# Fitting a minibinder to a DUF2147 domain

A tryptophan sits on one strand of this DUF2147 domain-containing protein, just ahead of a loop carrying a histidine and two phenylalanines. Together they form an aromatic patch, part of the site addressed by a 67-residue minibinder. All the structures and binding effects described here came from computation, and none was measured.

The target sequence: MNATVITLFLCLFTSQTKIVEPKTPANLILGKWMSTQKNLIVEVYREDNEFRAKVFWFSDKDNTSKPMASRTDWRNPDENLRKRKLLGMDILKDLQYNSESKRWEDGLIYDPVSGREWSSVAYFDDQGNLKVKGYWHFEFISKTLTFSKIGS

The starting binder: SYSDMPFEEFKEVVRKKIEELNGKAVADKLLSDPDLVESASAFFTGFGLFAGNSPENDVDISDDDSQ

Structure prediction before any mutation:
């Protein structure tokens, strides 16, 4: 009987994984971003091999009658989604980083005010602000929202 | 600013730009589809993520940097 096999088991448990989010260009989009109009904070995160953004906070002038936490996606064309809360809802999805363009591309942006979804790209301007462009069919027909980085 | 323009006038600006960049056949195909035209109208008037139609959020039709 040979005891040599038992010794090899112990070496497999000493592997150490360094848990540091690398400061790669793709990961620069991660975190919380406030719109320049100061009415929306989104949190950009990574899941399912894509970048997404969820509503962290919002304000509008009509919020005195309904608290932010109770507001729902009631204009969504899918009746099964109308009861979901606006807080924590994804508004950006499918974003993929392209290292040649230095942009997050092929995304979709959802506007809960209209209940509609548009094509989207995201990129940094020269000031380090996050630009989120929604566009109709061709990127040259667009609207661009600007966000600045905020703390966690 | 495009936000002050009636939609039918905006639609013609878009048609001419698509025609210039992608050709008449592409422009005609896209702008003869009533579902695409409706989505363009909704984009023109509605997209803003709680911001509304402010000067910062106006439609931009660029000359050469996009496809």
């Amino acid at each position: 009987m040979n005891a040599t096999v038992i010794t090899l088991f112990l070496c497999l448990f000493t592997s150490q994984t360094k848990i540091v989010e690398p400061k790669t260009p793709a990961n620069l989009i991660l975190g919380k971003w406030m719109s320049t109009q100061k009415n929306l904070i989104v949190e950009v995160y990574r899941e399912d091999n894509e970048f997404r953004a969820k509503v962290f906070w919002f304000s509008d002038k009509d919020n005195t009658s309904k608290p932010m936490a109770s507001r729902t996606d009631w204009r969504n064309p899918d009746e099964n989604l109308r009861k979901r809360k606006l807080l924590g809802m994804d508004i950006l999805k499918d974003l993929q980083y392209n290292s040649e363009s230095k942009r997050w591309e092929d995304g979709l942006i959802y506007d809960p005010v209209s209940g509609r979804e548009w094509s989207s790209v995201a990129y940094f301007d020269d000031q380090g602000n996050l630009k989120v462009k929604g566009y109709w069919h061709f990127e040259f027909i667009s609207k661009t929202l600007t966000f600045s980085k905020i703390g966690s | 600013s495009y936000s002050d323009m009636p939609f039918e006038e905006f639609k013609e600006v878009v048609r001419k730009k698509i025609e210039e960049l992608n050709g008449k056949a592409v422009a005609d195909k896209l702008l003869s589809d009533p579902d695409l035209v409706e989505s363009a109208s909704a984009f023109f008037t509605g997209f803003g993520l709680f911001a509304g139609n402010s000067p910062e959020n106006d439609v931009d039709i660029s000359d050469d940097d996009s496809q």

In the starting model, the binder's third helix lay against that tryptophan, Trp136, while its first two helices met the target's His137, Phe138, Phe140 and Ile141. A long binder loop then ran across the neighbouring surface. Each round made one or more replacements in the current lead, the best design up to that point, and was judged against it.

## The aromatic patch and its surroundings

Round 1 changed serine 62 to leucine, near the end of the binder's long loop. The mutant was predicted to bind the target far less avidly than the starting design. Ser62 had made a backbone-to-backbone hydrogen bond with the target's Phe140, whereas the leucine variant could not be placed reliably. Leucine has the same backbone groups, so that bond alone does not explain the result, though a bulky side chain may have disfavoured the local loop shape. Serine stayed.

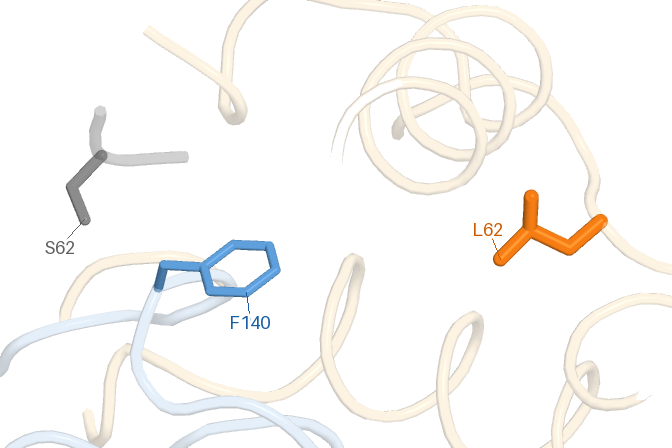
Serine 62 to leucine, with the variant laid onto the earlier pose, showing the old side chain in gray, the new one in orange and the target's Phe140 in blue. The close-ups each come from a single predicted structure, whose polar contacts are dashed; only those that persist from model to model count as bonds in the text.

Round 2 changed serine 39 to alanine in the binder's third helix. Here the replacement sharply lowered predicted binding. Ser39 had hydrogen-bonded to the target's Trp136, and with alanine no dependable bound arrangement emerged. Alanine is essentially serine without its hydroxyl, suggesting that this small polar group helped position the helix. The starting design remained the current lead.

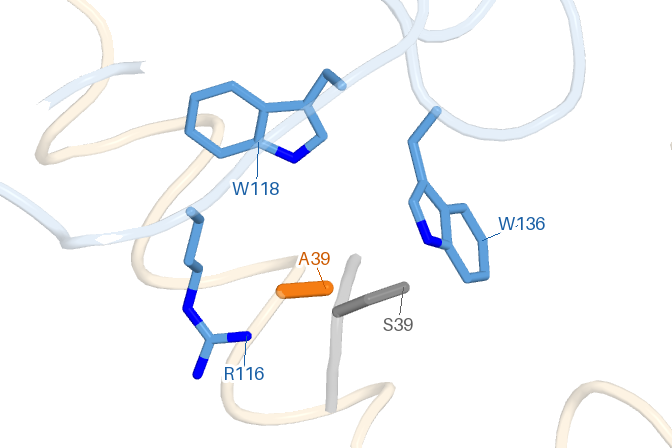
Serine 39 to alanine, beside the target's Arg116, Trp118 and Trp136.

In round 3, one step along the same helix, alanine 40 to leucine in the binder greatly strengthened modelled binding to the target. Both side chains rested against the target's Trp136. Leucine reaches farther than alanine's methyl group, so it probably covered more of the broad indole ring and shielded it from water. This variant became the current lead.

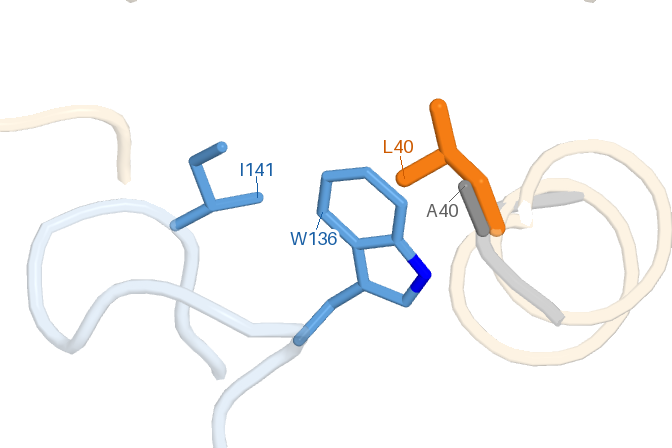
Alanine 40 to leucine, with the target's Trp136 and Ile141.

Round 4 combined leucine 40 to tyrosine in the third helix with leucine 49 to valine and aspartate 60 to serine in the long loop. All told, the variant was expected to bind far more weakly than the current lead.

Tyr40 touched the target's Trp136 and Ile141, but the binder's Leu36 lost its backbone hydrogen bond to Trp136. Leu49 had nestled against the target's own Leu40, which the shorter valine only grazed, along with nearby residues. Ser60 preserved the backbone pairing with the target's Ser142. Tyrosine may have crowded the helix, although no single replacement could be blamed. None was kept.

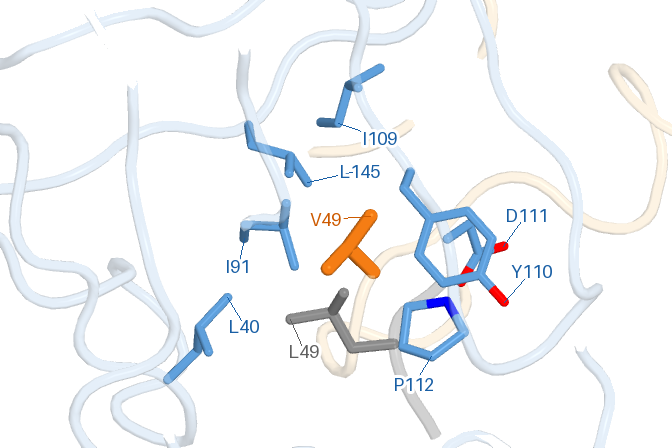
Leucine 49 to valine, among target residues including Leu40, Ile109, Asp111 and Leu145.

## The first helix and the long loop

Round 5 changed asparagine 22 to arginine in the binder's first helix. The mutant was predicted to bind more avidly than the current lead. Asn22 had touched the target's Phe138, and arginine extended that contact to Phe140. Its long chain and flat, positively charged tip suit electron-rich aromatic rings, which may account for the gain. Arg22 was carried forward with the binder's Leu40.

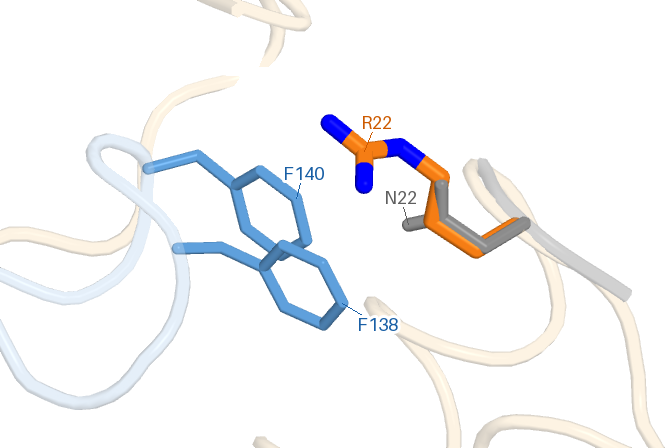
Asparagine 22 to arginine, next to the target's Phe138 and Phe140.

Round 6 changed asparagine 57 to glutamine in the long loop. Here the replacement kept computed binding about steady. Asparagine had only brushed the target's Gln37, Lys143 and Leu145, while the longer glutamine settled against Leu145. The backbones of the binder's Gly48 and Leu49 also gained hydrogen bonds to the target's Asp111. These additions brought no clear benefit, and Asn57 stayed.

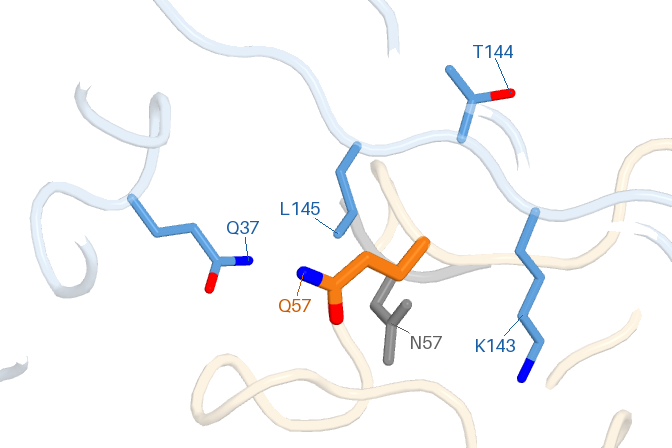
Asparagine 57 to glutamine, near the target's Gln37, Lys143, Thr144 and Leu145.

In round 7, back on the first helix, arginine 22 to tyrosine in the binder weakened predicted binding. Tyrosine still met the target's Phe138 and Phe140, but the binder's Ile18 lost touch with Phe140 and its Val26 with Phe138, even as its Ile61 reached Phe140. A rigid, neutral ring may have fitted among these neighbours less comfortably than a flexible, charged chain. The current lead kept arginine.

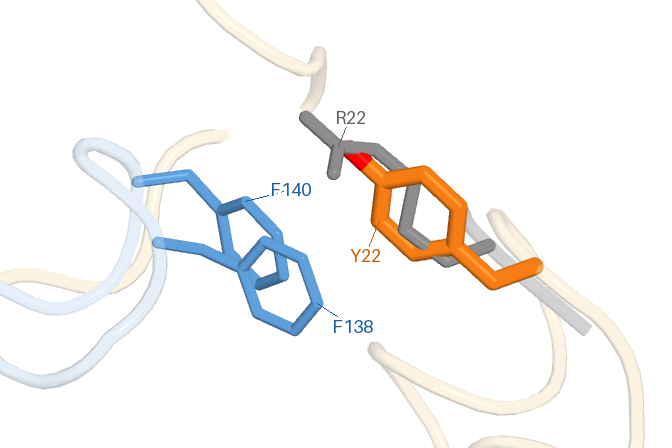
Arginine 22 to tyrosine, with the target's Phe138 and Phe140.

## Along the middle of the long loop

Round 8 changed the binder's alanine 51 to serine. Overall, the variant was expected to bind much like the current lead. Alanine had skimmed the target's Gln37 and Asn39, and serine formed a hydrogen bond with Gln37. Elsewhere, the binder's Phe50 reached the target's Val55, and its Glu56 bonded to the target's Thr36. Polar groups give up bonds with water to pair with each other, which may be why little changed. Alanine was retained.

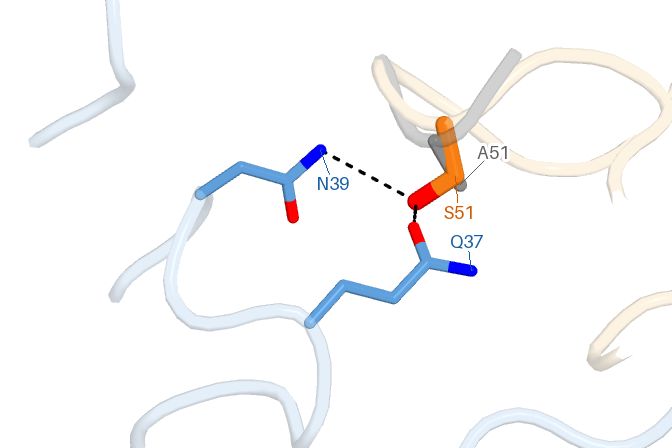
Alanine 51 to serine, beside the target's Gln37 and Asn39.

Round 9 changed the binder's glycine 46 to tyrosine. The mutant was predicted to bind about as avidly as the current lead. Glycine had made glancing contact with the target's Asp111 and Val113, whereas tyrosine leaned on Ser114. The binder's Asn53 gained a hydrogen bond to the target's Lys143, but its Phe47 lost a backbone bond to Asp111 and its Ser39 drew away from the target's Trp118. Gains and losses plausibly cancelled, and glycine stayed.

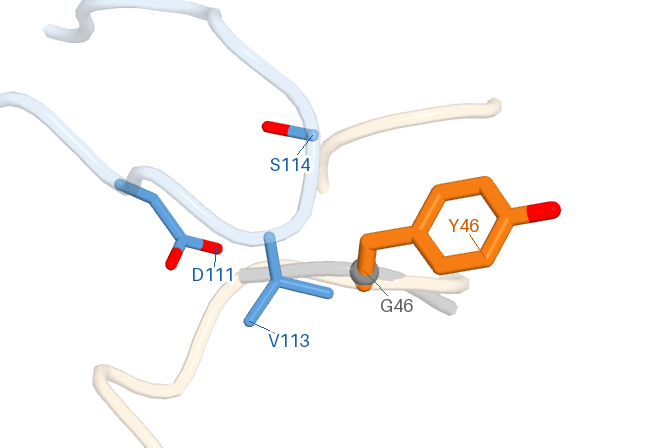
Glycine 46 to tyrosine, near the target's Asp111, Val113 and Ser114.

Round 10 changed the binder's phenylalanine 50 to tyrosine. Here the replacement held modelled binding roughly level. The ring remained against the target's Leu40, Phe58 and Leu86, while contact with Pro112 and a backbone hydrogen bond to Asn39 disappeared. The binder's Leu36 and Phe47 also lost their respective links to the target's Trp136 and Gly134. Preserving most of the ring's hydrophobic seat was apparently enough, but the added hydroxyl offered no advantage and was not adopted.

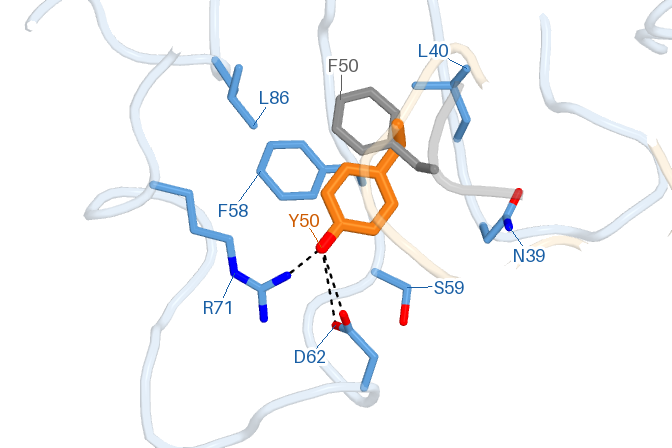
Phenylalanine 50 to tyrosine, among target residues including Asn39, Leu40, Phe58 and Leu86.

In round 11, farther along the loop, glutamate 56 to serine in the binder left predicted binding essentially as it was. Glutamate had hydrogen-bonded to the target's Gln37, while the short serine found no lasting partner. The binder's Leu49 gained a backbone bond to the target's Asp111. Either that compensated or the glutamate had contributed little. The current lead was unchanged.

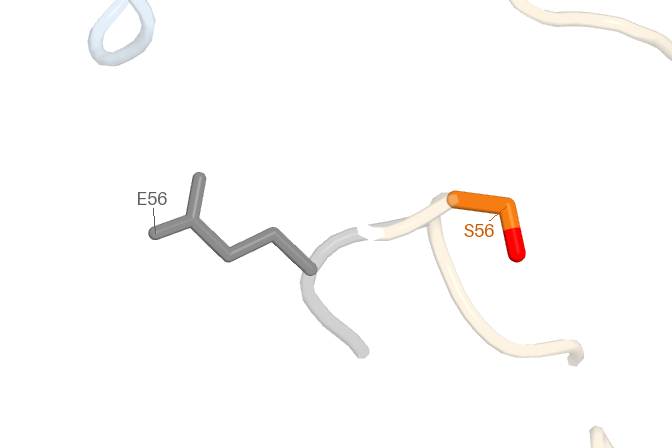
Glutamate 56 to serine, with the old binder laid onto the new pose.

## Across the helices and adjoining loop

Round 12 combined leucine 36 to glutamate and alanine 42 to aspartate in the third helix with aspartate 60 to threonine in the long loop. All told, the variant was expected to bind more strongly than the current lead.

Leu36's backbone bond to the target's Trp136 gave way to a hydrogen bond from Glu36 to the target's His137. Asp42 kept alanine's contacts with the target's Arg116 and Trp118 and added a salt bridge to Arg116. Meanwhile, the binder's Glu38 lost its own bridge to that arginine, and its Ser39 lost contact with Trp118. Thr60 maintained the backbone pairing with the target's Ser142. Acidic side chains are natural partners for arginine and histidine, but the individual contributions were not separated. All three replacements entered the current lead.

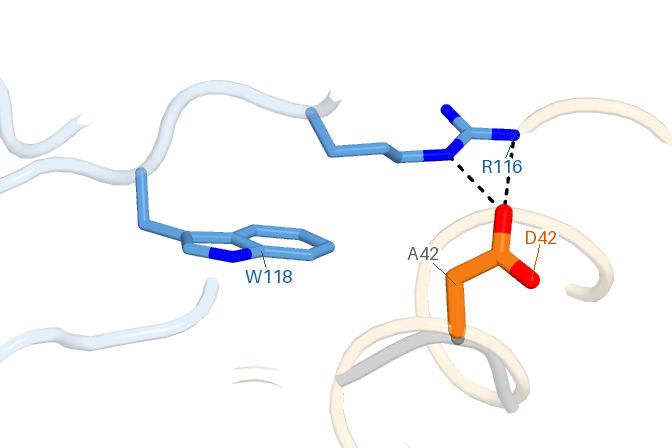
Alanine 42 to aspartate, with the target's Arg116 and Trp118.

Round 13 changed arginine 22 to lysine in the first helix, along with glutamate 36 to tryptophan and leucine 40 to alanine in the third. The mutant was predicted to bind far less avidly than the current lead.

Lys22 still touched the target's Phe138 and Phe140. Trp36 exchanged the hydrogen bond to the target's His137 for contact with Trp136, which Ala40 also touched. New interactions elsewhere, including a salt bridge from the binder's Asp35 to the target's Arg116, did not rescue the variant. Round 3 makes the return to alanine a likely contributor, although the other replacements may have mattered too. The set was dropped.

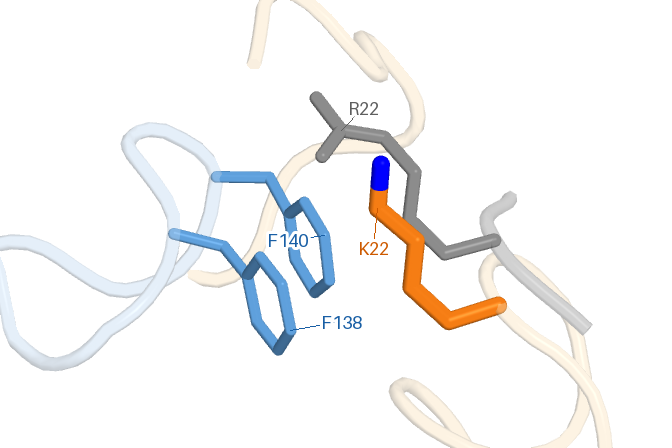
Arginine 22 to lysine, beside the target's Phe138 and Phe140.

Round 14 changed leucine 21 to lysine in the first helix. Here the replacement kept computed binding about steady. Both residues lay against the target's Phe140, though the binder's Val26 lost contact with Phe138. Lysine's hydrocarbon stem could presumably stand in for leucine while its charged tip stayed in water. The current lead retained leucine.

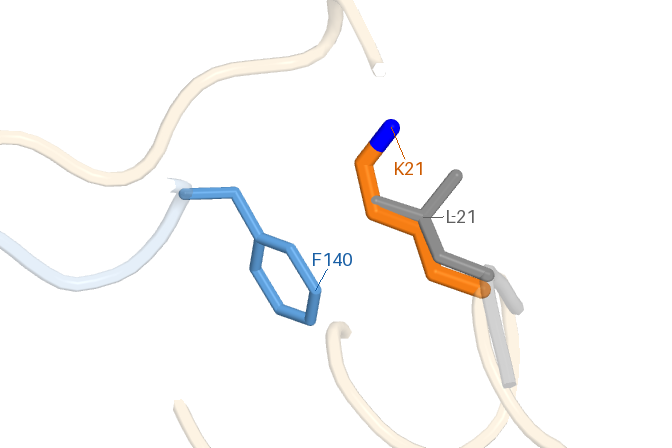
Leucine 21 to lysine, next to the target's Phe140.

In round 15, within the long loop, leucine 49 to histidine in the binder left modelled binding much as it was. Leucine had rested against the target's Leu40 and Leu145, whereas the more polar histidine merely grazed Val113. The binder's Val14 and Asp42 picked up contacts with the target's Ile141 and Ser114, respectively. The leucine's packing thus seemed dispensable or readily offset, but histidine was not carried forward.

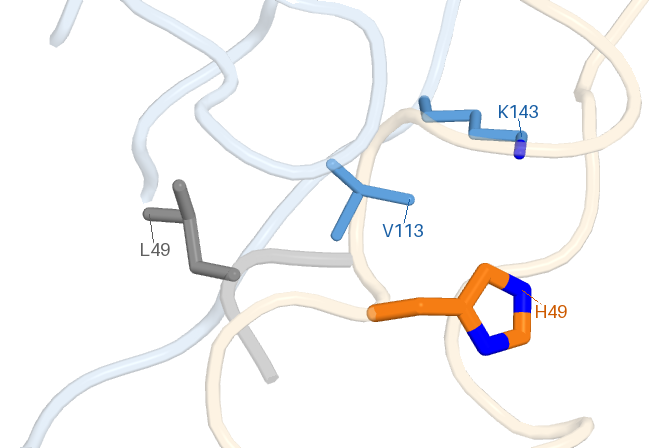
Leucine 49 to histidine, with the old binder laid onto the new pose near the target's Val113 and Lys143.

Round 16 combined leucine 30 to alanine in the second helix with phenylalanine 50 to leucine and aspartate 58 to proline in the long loop. Taken together, these gave a variant expected to bind more weakly than the current lead.

Leu30 had spanned the target's Trp136, His137 and Phe138, but alanine reached only Trp136. Leu50 kept phenylalanine's hydrophobic partners and added the target's Val55. Pro58, like aspartate, hardly met the target's Ser142 and Lys143. The binder also gained contact between its Leu31 and Trp136, and salt bridges from its Asp35 and Glu38 to the target's Arg116. Thinner coverage of the aromatic patch, the missing ring or a stiffer loop could each have contributed to the decline. None of the replacements was kept.

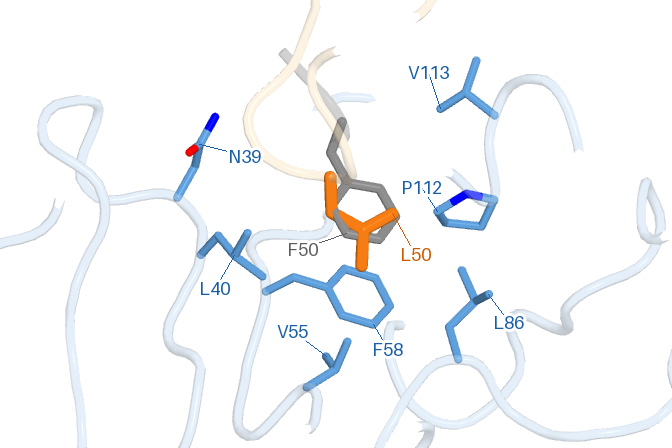
Phenylalanine 50 to leucine, among target residues including Leu40, Val55, Phe58, Leu86 and Pro112.

## The whole interface

The best design overall came from round 12. It carried asparagine 22 to arginine, leucine 36 to glutamate, alanine 40 to leucine, alanine 42 to aspartate and aspartate 60 to threonine. It was predicted to bind far better than the start, and its interface was modelled with confidence.

Its sequence: SYSDMPFEEFKEVVRKKIEELRGKAVADKLLSDPDEVESLSDFFTGFGLFAGNSPENDVTISDDDSQ

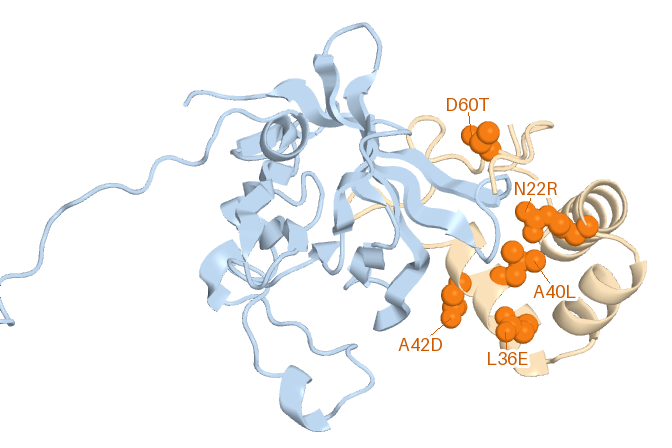
The whole final complex, with the target in pale blue, the binder in pale orange and the side chains that differ from the start as orange spheres.

The predictions favoured close coverage of the target's aromatic patch: serine at binder position 39 to hydrogen-bond with Trp136, leucine at 40 to cover the same ring, and arginine at 22 to span Phe138 and Phe140. They also favoured glutamate at 36 and aspartate at 42, facing the target's His137 and Arg116, though these were tested only as a set with threonine at 60. The binder's Phe43 and Phe47 lay broadly across the target's strands, but were never varied.

In the long loop, binder positions 60 and 62 paired with the target's backbone, and the models strongly preferred serine to leucine at 62. Single replacements at 46, 49, 50, 51, 56 and 57, like that at 21 in the first helix, made little difference even when they added contacts. The predictions argued against removing the hydroxyl at 39, shrinking 40 to alanine or placing tyrosine at 22. Tyrosine at 40 and alanine at 30 also looked worth avoiding, with less certainty because each appeared only alongside other replacements.